# Mutating a minibinder against an mRNA interferase

The target was an mRNA interferase from a Gammaproteobacteria bacterium.

Target sequence: MVENAISQQLDYGGIYLVRFDPAKGAEVGKQRPAIVLQSSSMLKAGVPTVLVCPLTSQMRPELEIIRVEIPSRDSLAQCSYAMVEHIRSISVRRITHRKLAQISQTEHSQLRDKVLIVMGFDV

Starting binder sequence: GKKLSPEEKAKRFLEASKEYAEKNGLDYVDFLEALTDIAFAKKPKTEEEKRLALAFFFMLTDAGPFEFLLEILKQ

Here is the predicted structure of the unmutated complex.
Amino acid sequence: MVENAISQQLDYGGIYLVRFDPAKGAEVGKQRPAIVLQSSSMLKAGVPTVLVCPLTSQMRPELEIIRVEIPSRDSLAQCSYAMVEHIRSISVRRITHRKLAQISQTEHSQLRDKVLIVMGFDV
Amino acid sequence: GKKLSPEEKAKRFLEASKEYAEKNGLDYVDFLEALTDIAFAKKPKTEEEKRLALAFFFMLTDAGPFEFLLEILKQ
Repeated sequence: MVENAISQQLDYGGIYLVRFDPAKGAEVGKQRPAIVLQSSSMLKAGVPTVLVCPLTSQMRPELEIIRVEIPSRDSLAQCSYAMVEHIRSISVRRITHRKLAQISQTEHSQLRDKVLIVMGFDV
Repeated sequence: GKKLSPEEKAKRFLEASKEYAEKNGLDYVDFLEALTDIAFAKKPKTEEEKRLALAFFFMLTDAGPFEFLLEILKQ
């Protein structure tokens, strides 16, 4: 039974609530939905961090070139936007084990393209 | 050129990144968090930093220049 570690219960492309760094002076950090971008093989390997892309419900037209729209679905109640410039690895302890939704293969491809833009490569 | 499965790539990354962190006296979780922080939250300033950030991202998402990243970690 290898269902005990939180990272091994996560799905590639799954959207989960994530507790990001607490604000200074706060005891509990704010939770925000985020997409798991860690591949299934890396999740199974037991790397203690998970690569995630946080979502926002704020539409910022000036940032559309580095945003990916994720329409509402399942337990993700609001149309959301993946903030590619805020992709980061976080401790698996910060991820709740309740999956909200799943991105599509098309949305994954869009994320990959936006990563190239954020890193300064021509697309 | 050998054909490494995604699972073999993940195992090698885990081993190499742990070894690098231990060699440099770094807490492993802090090391991994800092590495992606450089890649995404901060502005990579050199082409070397951009290539490292891209290799790290593609390794974690199983889509890219695995051998380049592994070579850097082995030094």

Every structure and binding outcome described here was computed, not measured.

## 1. F40E and A53I

The first mutant combined F40E in the binder's second helix with A53I in its third. The starting design could not be placed reliably on the target, so neither original residue had known contacts.

Carrying both mutations, the binder was predicted to be weaker than the start, which remained the current lead. The mutant's placement was also uncertain, leaving no contacts to explain the result.

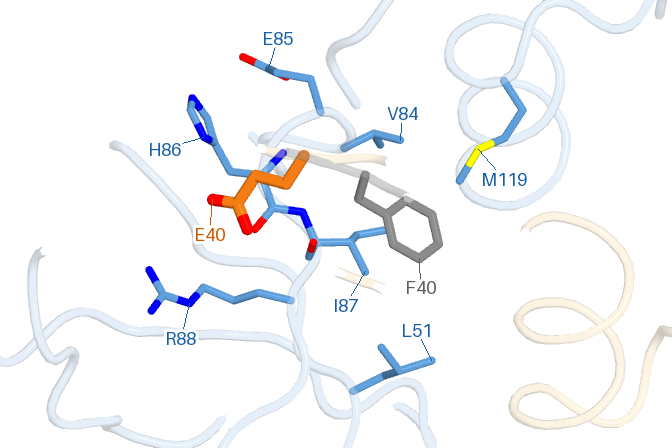
F40E near target L51, I87 and M119, with the old side chain in gray, the new one in orange and target residues in blue. Each close-up shows one of several predicted models, with close polar atoms joined by dashes; the discussion ignores those that don't recur across predictions.

## 2. F57Y

F57Y added a hydroxyl to a ring in helix 3 whose contacts were likewise unknown.

The mutant's predicted affinity came out ahead, and it became the current lead. The binder now had a defined position, with Y57 against target L51 and V115. Tyrosine may have suited this spot by covering nonpolar side chains while offering a polar tip to the surroundings, although no hydrogen bond to the target appeared.

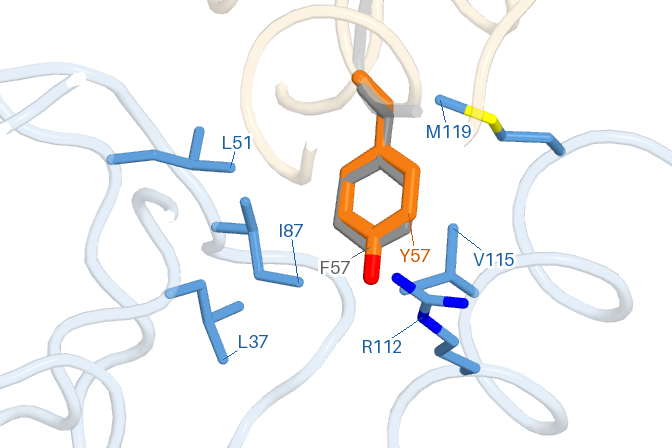
F57Y among target L51, I87, R112, V115 and M119.

## 3. P6I and F40L

P6I replaced a helix 1 proline that grazed target S41, and F40L replaced a ring resting on target I87 and M119.

The computed verdict on binding was unfavorable. The binder no longer had a reliable position. Leucine may have covered the hydrophobic patch less fully, but the loss of proline could also have mattered.

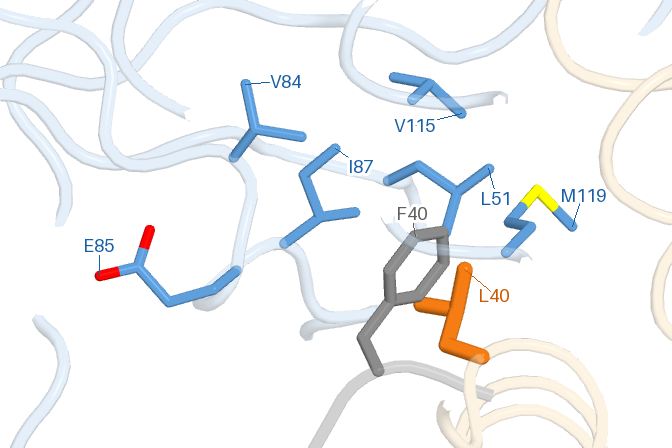
F40L beside target L51, I87, V115 and M119.

## 4. F40M and M59I

F40M changed the same ring over target I87 and M119, while M59I changed a helix 3 residue lying against target M42.

This mutant was expected to associate less readily than the current lead, and it gave no dependable complex. Both replacements were hydrophobic, suggesting that shape mattered at one or both sites: methionine is floppier than phenylalanine, and isoleucine branches close to the backbone.

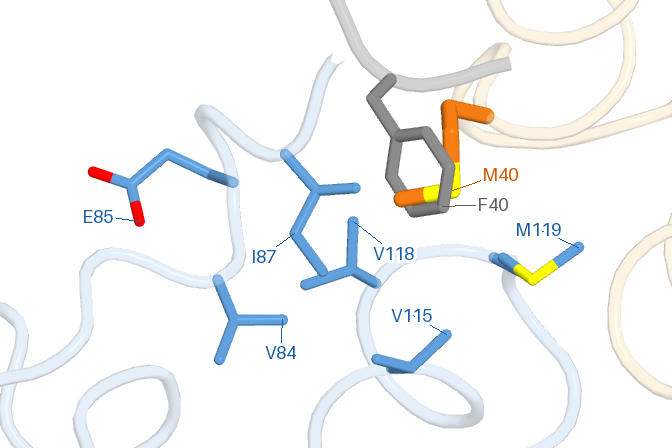
F40M near target I87, V115, V118 and M119.

## 5. K50L and L54A

K50L and L54A both fell in helix 3, where K50 brushed target M119 and L54 pressed against it.

Together they reduced predicted binding, and the docking became uncertain. Trimming leucine to alanine plausibly uncovered part of target M119, though its effect could not be separated from that of removing the lysine.

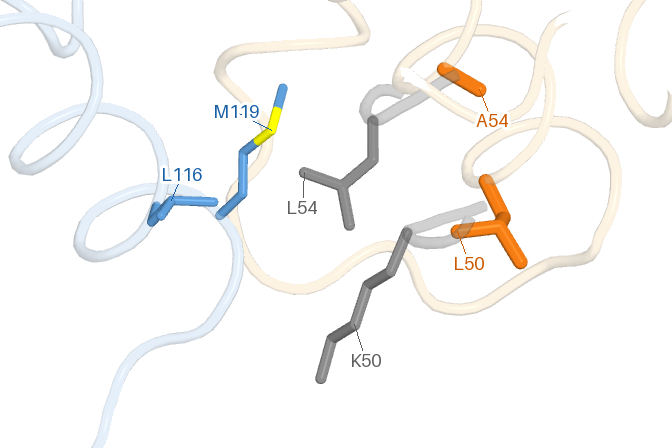
L54A and K50L, overlaid on the earlier design's pose, beside target L116 and M119.

## 6. E7L and E33N

E7L replaced a helix 1 glutamate in slight contact with target S41. E33N replaced one in helix 2 that hydrogen-bonded to the backbone of target S91.

With these changes, the binder was modelled as weaker than the current lead and had no settled position. The shorter asparagine might have failed to reach the target backbone, but the mutant also lost two negative charges.

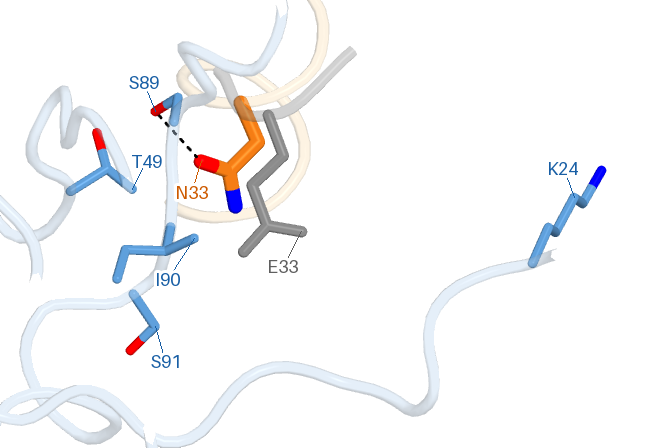
E33N near target T49, S89, I90 and S91.

## 7. D37R

D37R reversed the charge of a helix 2 residue that had no consistent contact with the target.

Its predicted affinity fell far behind the current lead's, and no reliable complex emerged. Lost contacts did not explain this. Target R88 lay nearby, however, so a long, positive side chain may have caused repulsion or crowding.

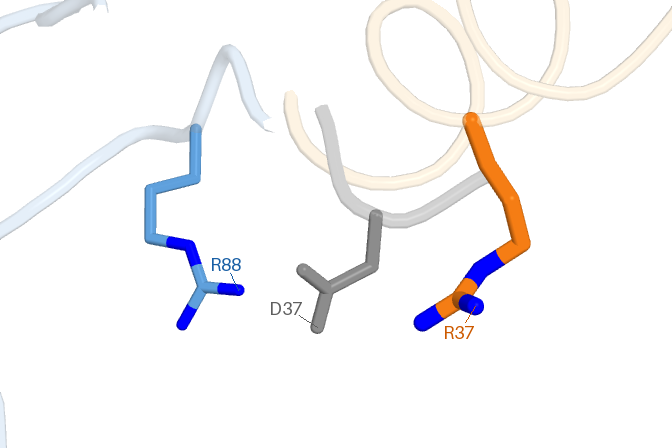
D37R and target R88.

## 8. L54K and L60A

L54K and L60A replaced two leucines in helix 3. L54 lay on target M119, while L60 touched target L51 and hydrogen-bonded through its backbone to target S39.

The binding prediction was unfavorable, and the mutant could not be placed with confidence. Either a charge on the nonpolar surface or the gap left by alanine could have loosened the helix's fit.

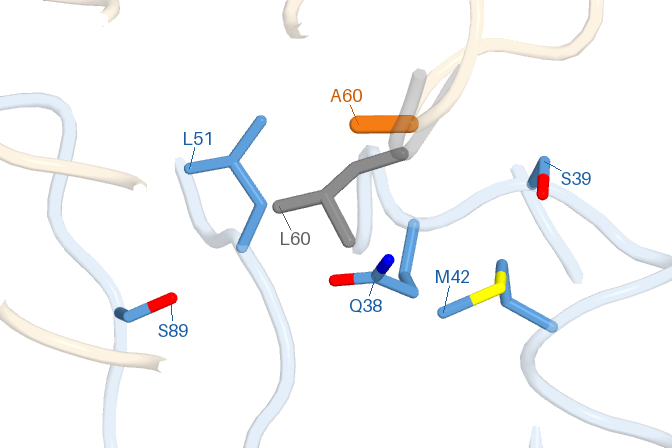
L60A near target Q38, S39, M42 and L51.

## 9. L60M

L60M alone changed the leucine that touched target L51 and bonded through its backbone to target S39.

The mutant was predicted to associate about as readily as the current lead and was not kept. M60 preserved those contacts and reached target Q38 and M42, while binder F13 met target V47. Methionine apparently fitted, but extra contacts did not amount to a predicted gain.

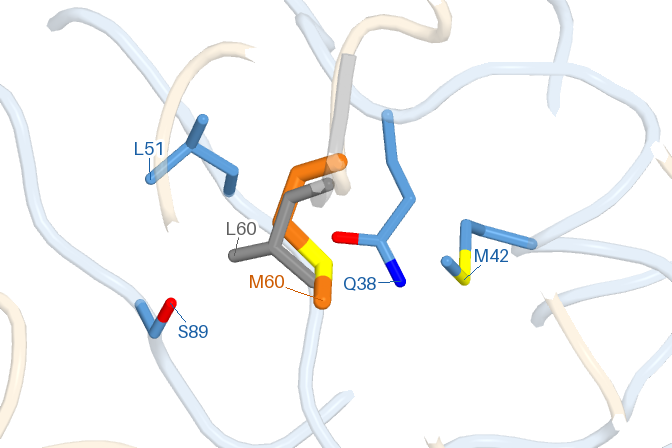
L60M among target Q38, M42, L51 and S89.

## 10. E7R and V29Y

E7R reversed a charge that skimmed target S41, and V29Y enlarged a helix 2 residue seated on target P48.

The pair sharply reduced predicted binding and left the complex ill defined. Tyrosine may have been too bulky for the valine's place against the target loop, although the charge reversal could have contributed.

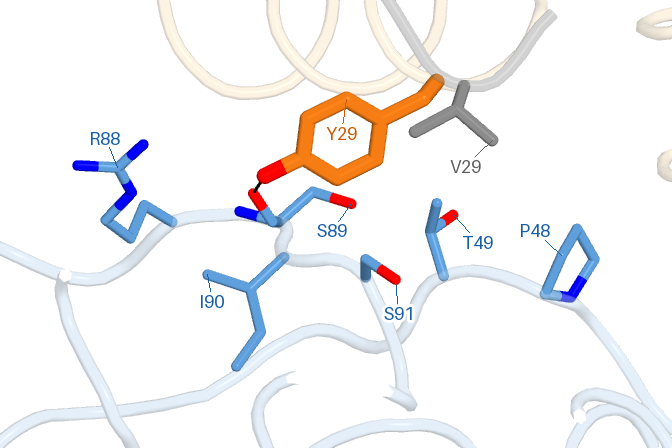
V29Y near target P48, T49 and S91.

## 11. L60M and A63E

L60M returned, at the position contacting target S39 and L51, alongside A63E in the loop after helix 3. A63 had no steady partner on the target.

Carrying both, the binder was predicted to be stronger, and it became the current lead. M60 kept the leucine's contacts and added target M42, while E63 hydrogen-bonded to target Y12. Binder F13 and L54 gained target V47 and L116, respectively, and binder M59 left target M42. Since L60M alone had been neutral, the gain probably came from the glutamate's polar reach, by itself or together with methionine.

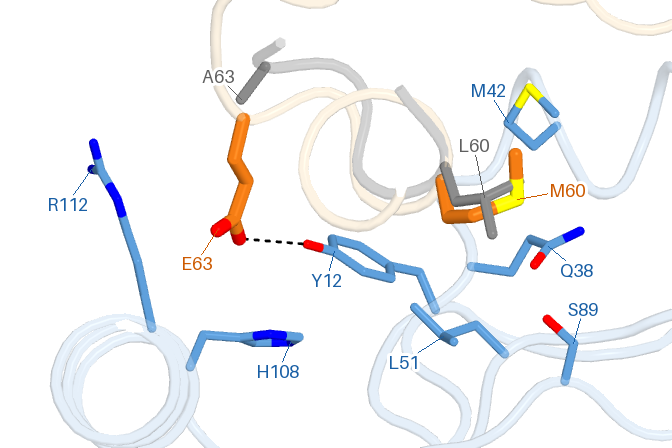
L60M and A63E with target Y12, M42, L51 and R112.

## 12. D37R

D37R was applied to the new lead, in which D37 lightly touched target R88.

Computed affinity came out far behind the current lead's, with no trustworthy placement. This again fitted the idea that an arginine here sat badly beside the target's own.

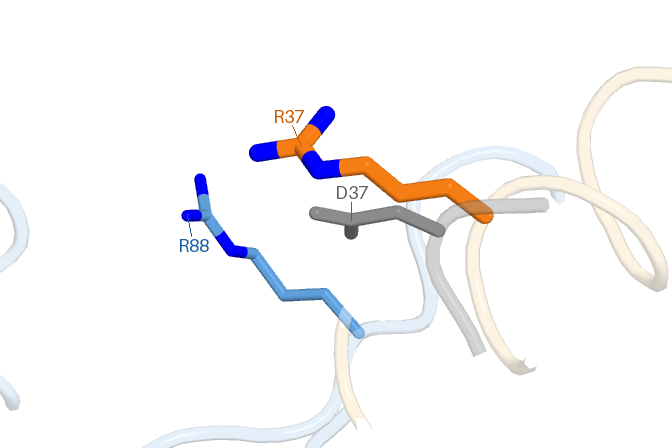
D37R beside target R88.

## 13. T36S and D37R

T36S was paired with D37R in helix 2. T36 lay against target R88 and S89 and hydrogen-bonded to the latter's backbone, while D37 just reached target R88.

The modelled verdict on binding was strongly unfavorable, and the binder's position was unresolved. D37R alone had done much the same, so the result revealed little about serine.

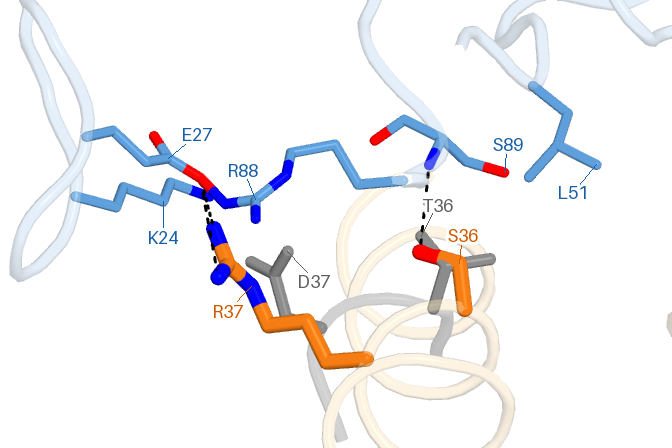
T36S and D37R near target L51, R88 and S89.

## 14. F58N

F58N put a small polar amide in place of a helix 3 ring that only grazed target R112.

This mutant was expected to associate far more readily, and it took over as the current lead. N58 hydrogen-bonded to target R112, as did the backbone of binder E63, and binder T36 gained a hydrogen bond to target S89. Asparagine's side-chain oxygen can accept a hydrogen bond from arginine, which likely made it a better partner than a poorly engaged ring.

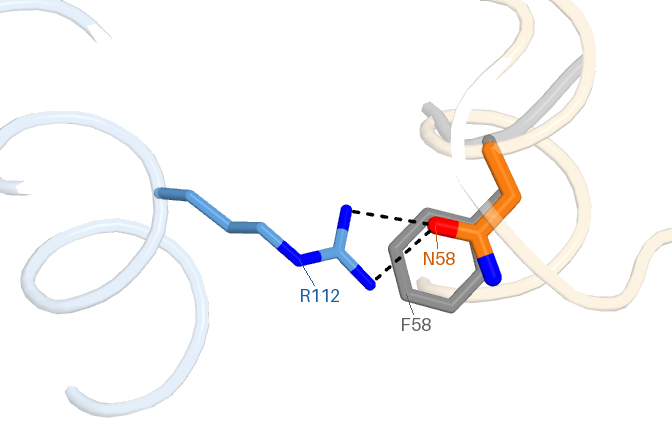
F58N beside target R112.

## 15. D37R

D37R was next made in the N58 background, where D37 had no persistent target contact.

It greatly reduced predicted binding, again without a reliable complex. The contacts offered no explanation; longer-range charge effects or a disturbance within the binder remained possible.

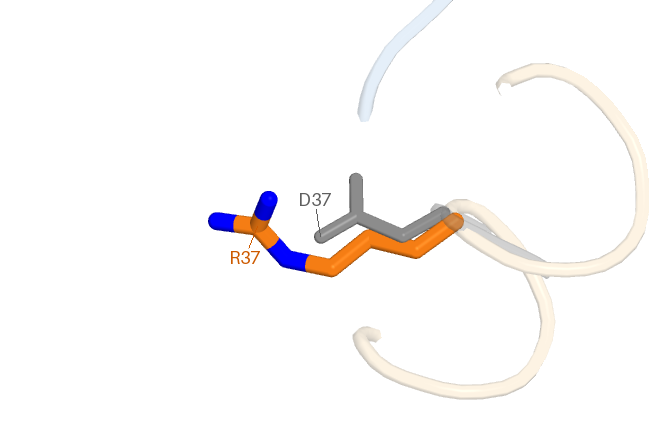
D37R, with no target residue close enough to be drawn.

## 16. F40L

F40L, now on its own, replaced the ring that covered target I87, V115 and M119.

With leucine there, the binder was predicted to be far weaker than the current lead. L40 retained only target M119. Binder V29 gained target T49, but the backbone of binder E63 lost its bond to target R112. The broad ring probably spanned a patch that leucine could not, consistent with the earlier mutants carrying glutamate, leucine or methionine here.

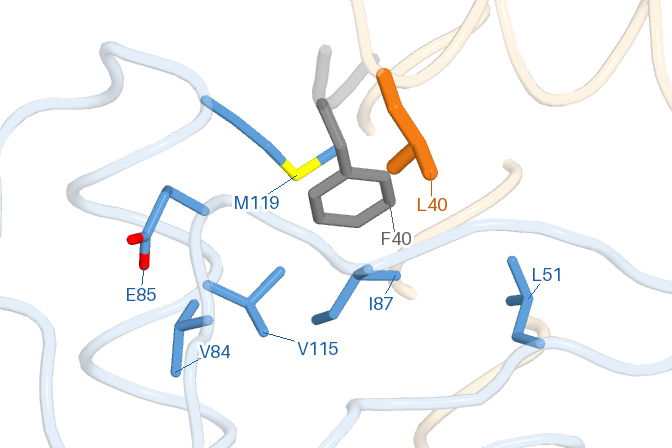
F40L with target L51, I87, V115 and M119.

## 17. E33A and A53F

E33A shortened a glutamate that by now only brushed target S89, and A53F enlarged an alanine resting on target M119.

Predicted affinity came out about even, so the current lead stayed. A33 lightly touched target T49 and S89, and F53 spread across target V115, M119 and F121. Binder E7, K43 and P44 also gained contacts. However, binder L32 left target T49, and hydrogen bonds from binder P6 to target S41 and binder K50 to target G120 disappeared. Gains and losses may have cancelled.

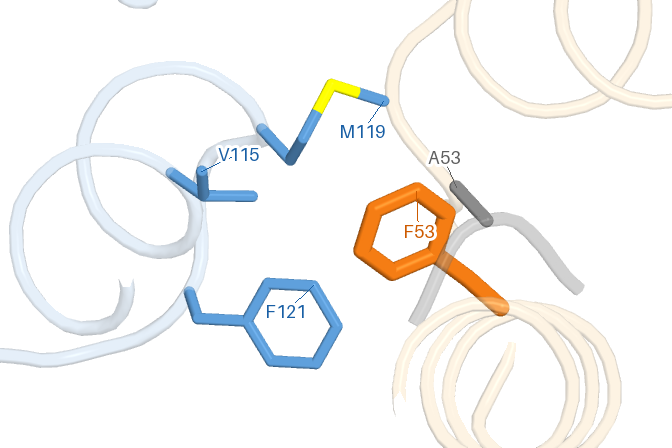
A53F beside target V115, M119 and F121.

## 18. T36S and P65E

T36S removed a methyl group from the threonine that leaned on target R88 and hydrogen-bonded to target S89. P65E changed a loop proline with no lasting target contact.

The predicted effect on binding was favorable, making this the current lead. S36 sat against target S89 and bonded to its backbone, while E65 found no steady partner. Binder F40, K42 and Y57 gained target L51, E85 and I87, respectively. Binder L54 lost target L116, and the backbone of binder E63 lost its bond to target R112. Serine may have let helix 2 settle differently, or glutamate may have altered the loop's shape and charge; neither was tested alone.

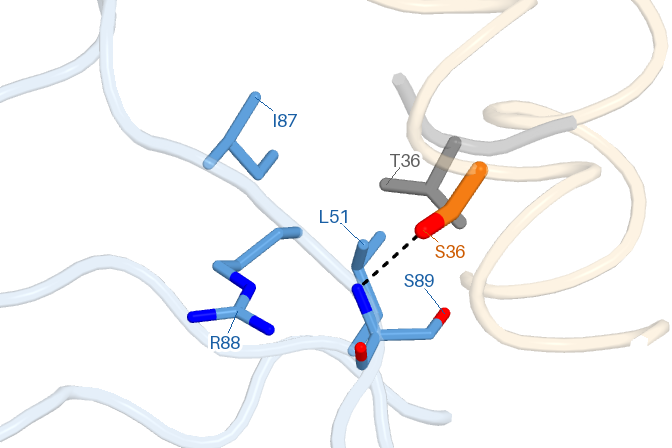
T36S near target L51, I87, R88 and S89.

## What the target wants from a binder

Mutant 18 was the best design overall, predicted to bind far better than the start. It carried T36S, F57Y, F58N, L60M, A63E and P65E.

Final binder sequence: GKKLSPEEKAKRFLEASKEYAEKNGLDYVDFLEALSDIAFAKKPKTEEEKRLALAFYNMMTDEGEFEFLLEILKQ

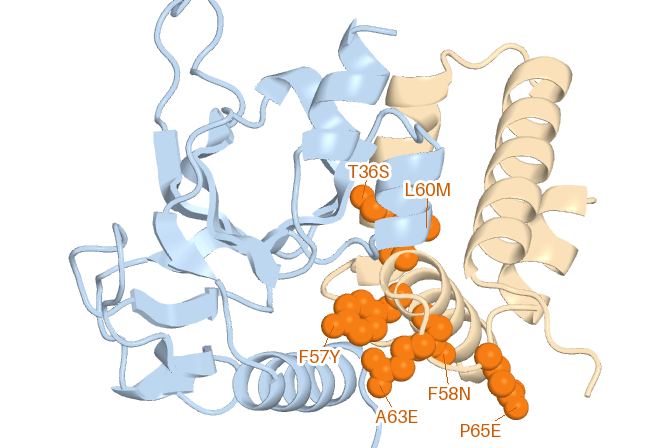
The whole final complex, with the target in pale blue, the binder in pale orange and side chains that differ from the start as orange spheres.

The predictions favored an aromatic center, with binder F40 and Y57 over the target's hydrophobic patch of L51, I87, V115 and M119. Nonpolar residues surrounded it: binder A53 and L54 lay on target M119, and either leucine or methionine served at position 60, whose backbone bonded to target S39. Binder A10, F13, L14, Y28, V29 and L32 extended the packing across target M42, V47, P48 and T49.

At the edges, the predictions favored polar partners. Asparagine at 58, facing target R112, was the clearest case, and glutamate at 63 formed a salt bridge with that arginine in the final model. Binder E33, S36 and K50 hydrogen-bonded to the target backbone at S91, S89 and G120, respectively, though their individual value was not established.

The clearest things to avoid were arginine at 37 and leucine in place of the ring at 40. Paired mutations also argued, less firmly, against a bulky ring at 29, alanine or lysine at 54, and alanine at 60.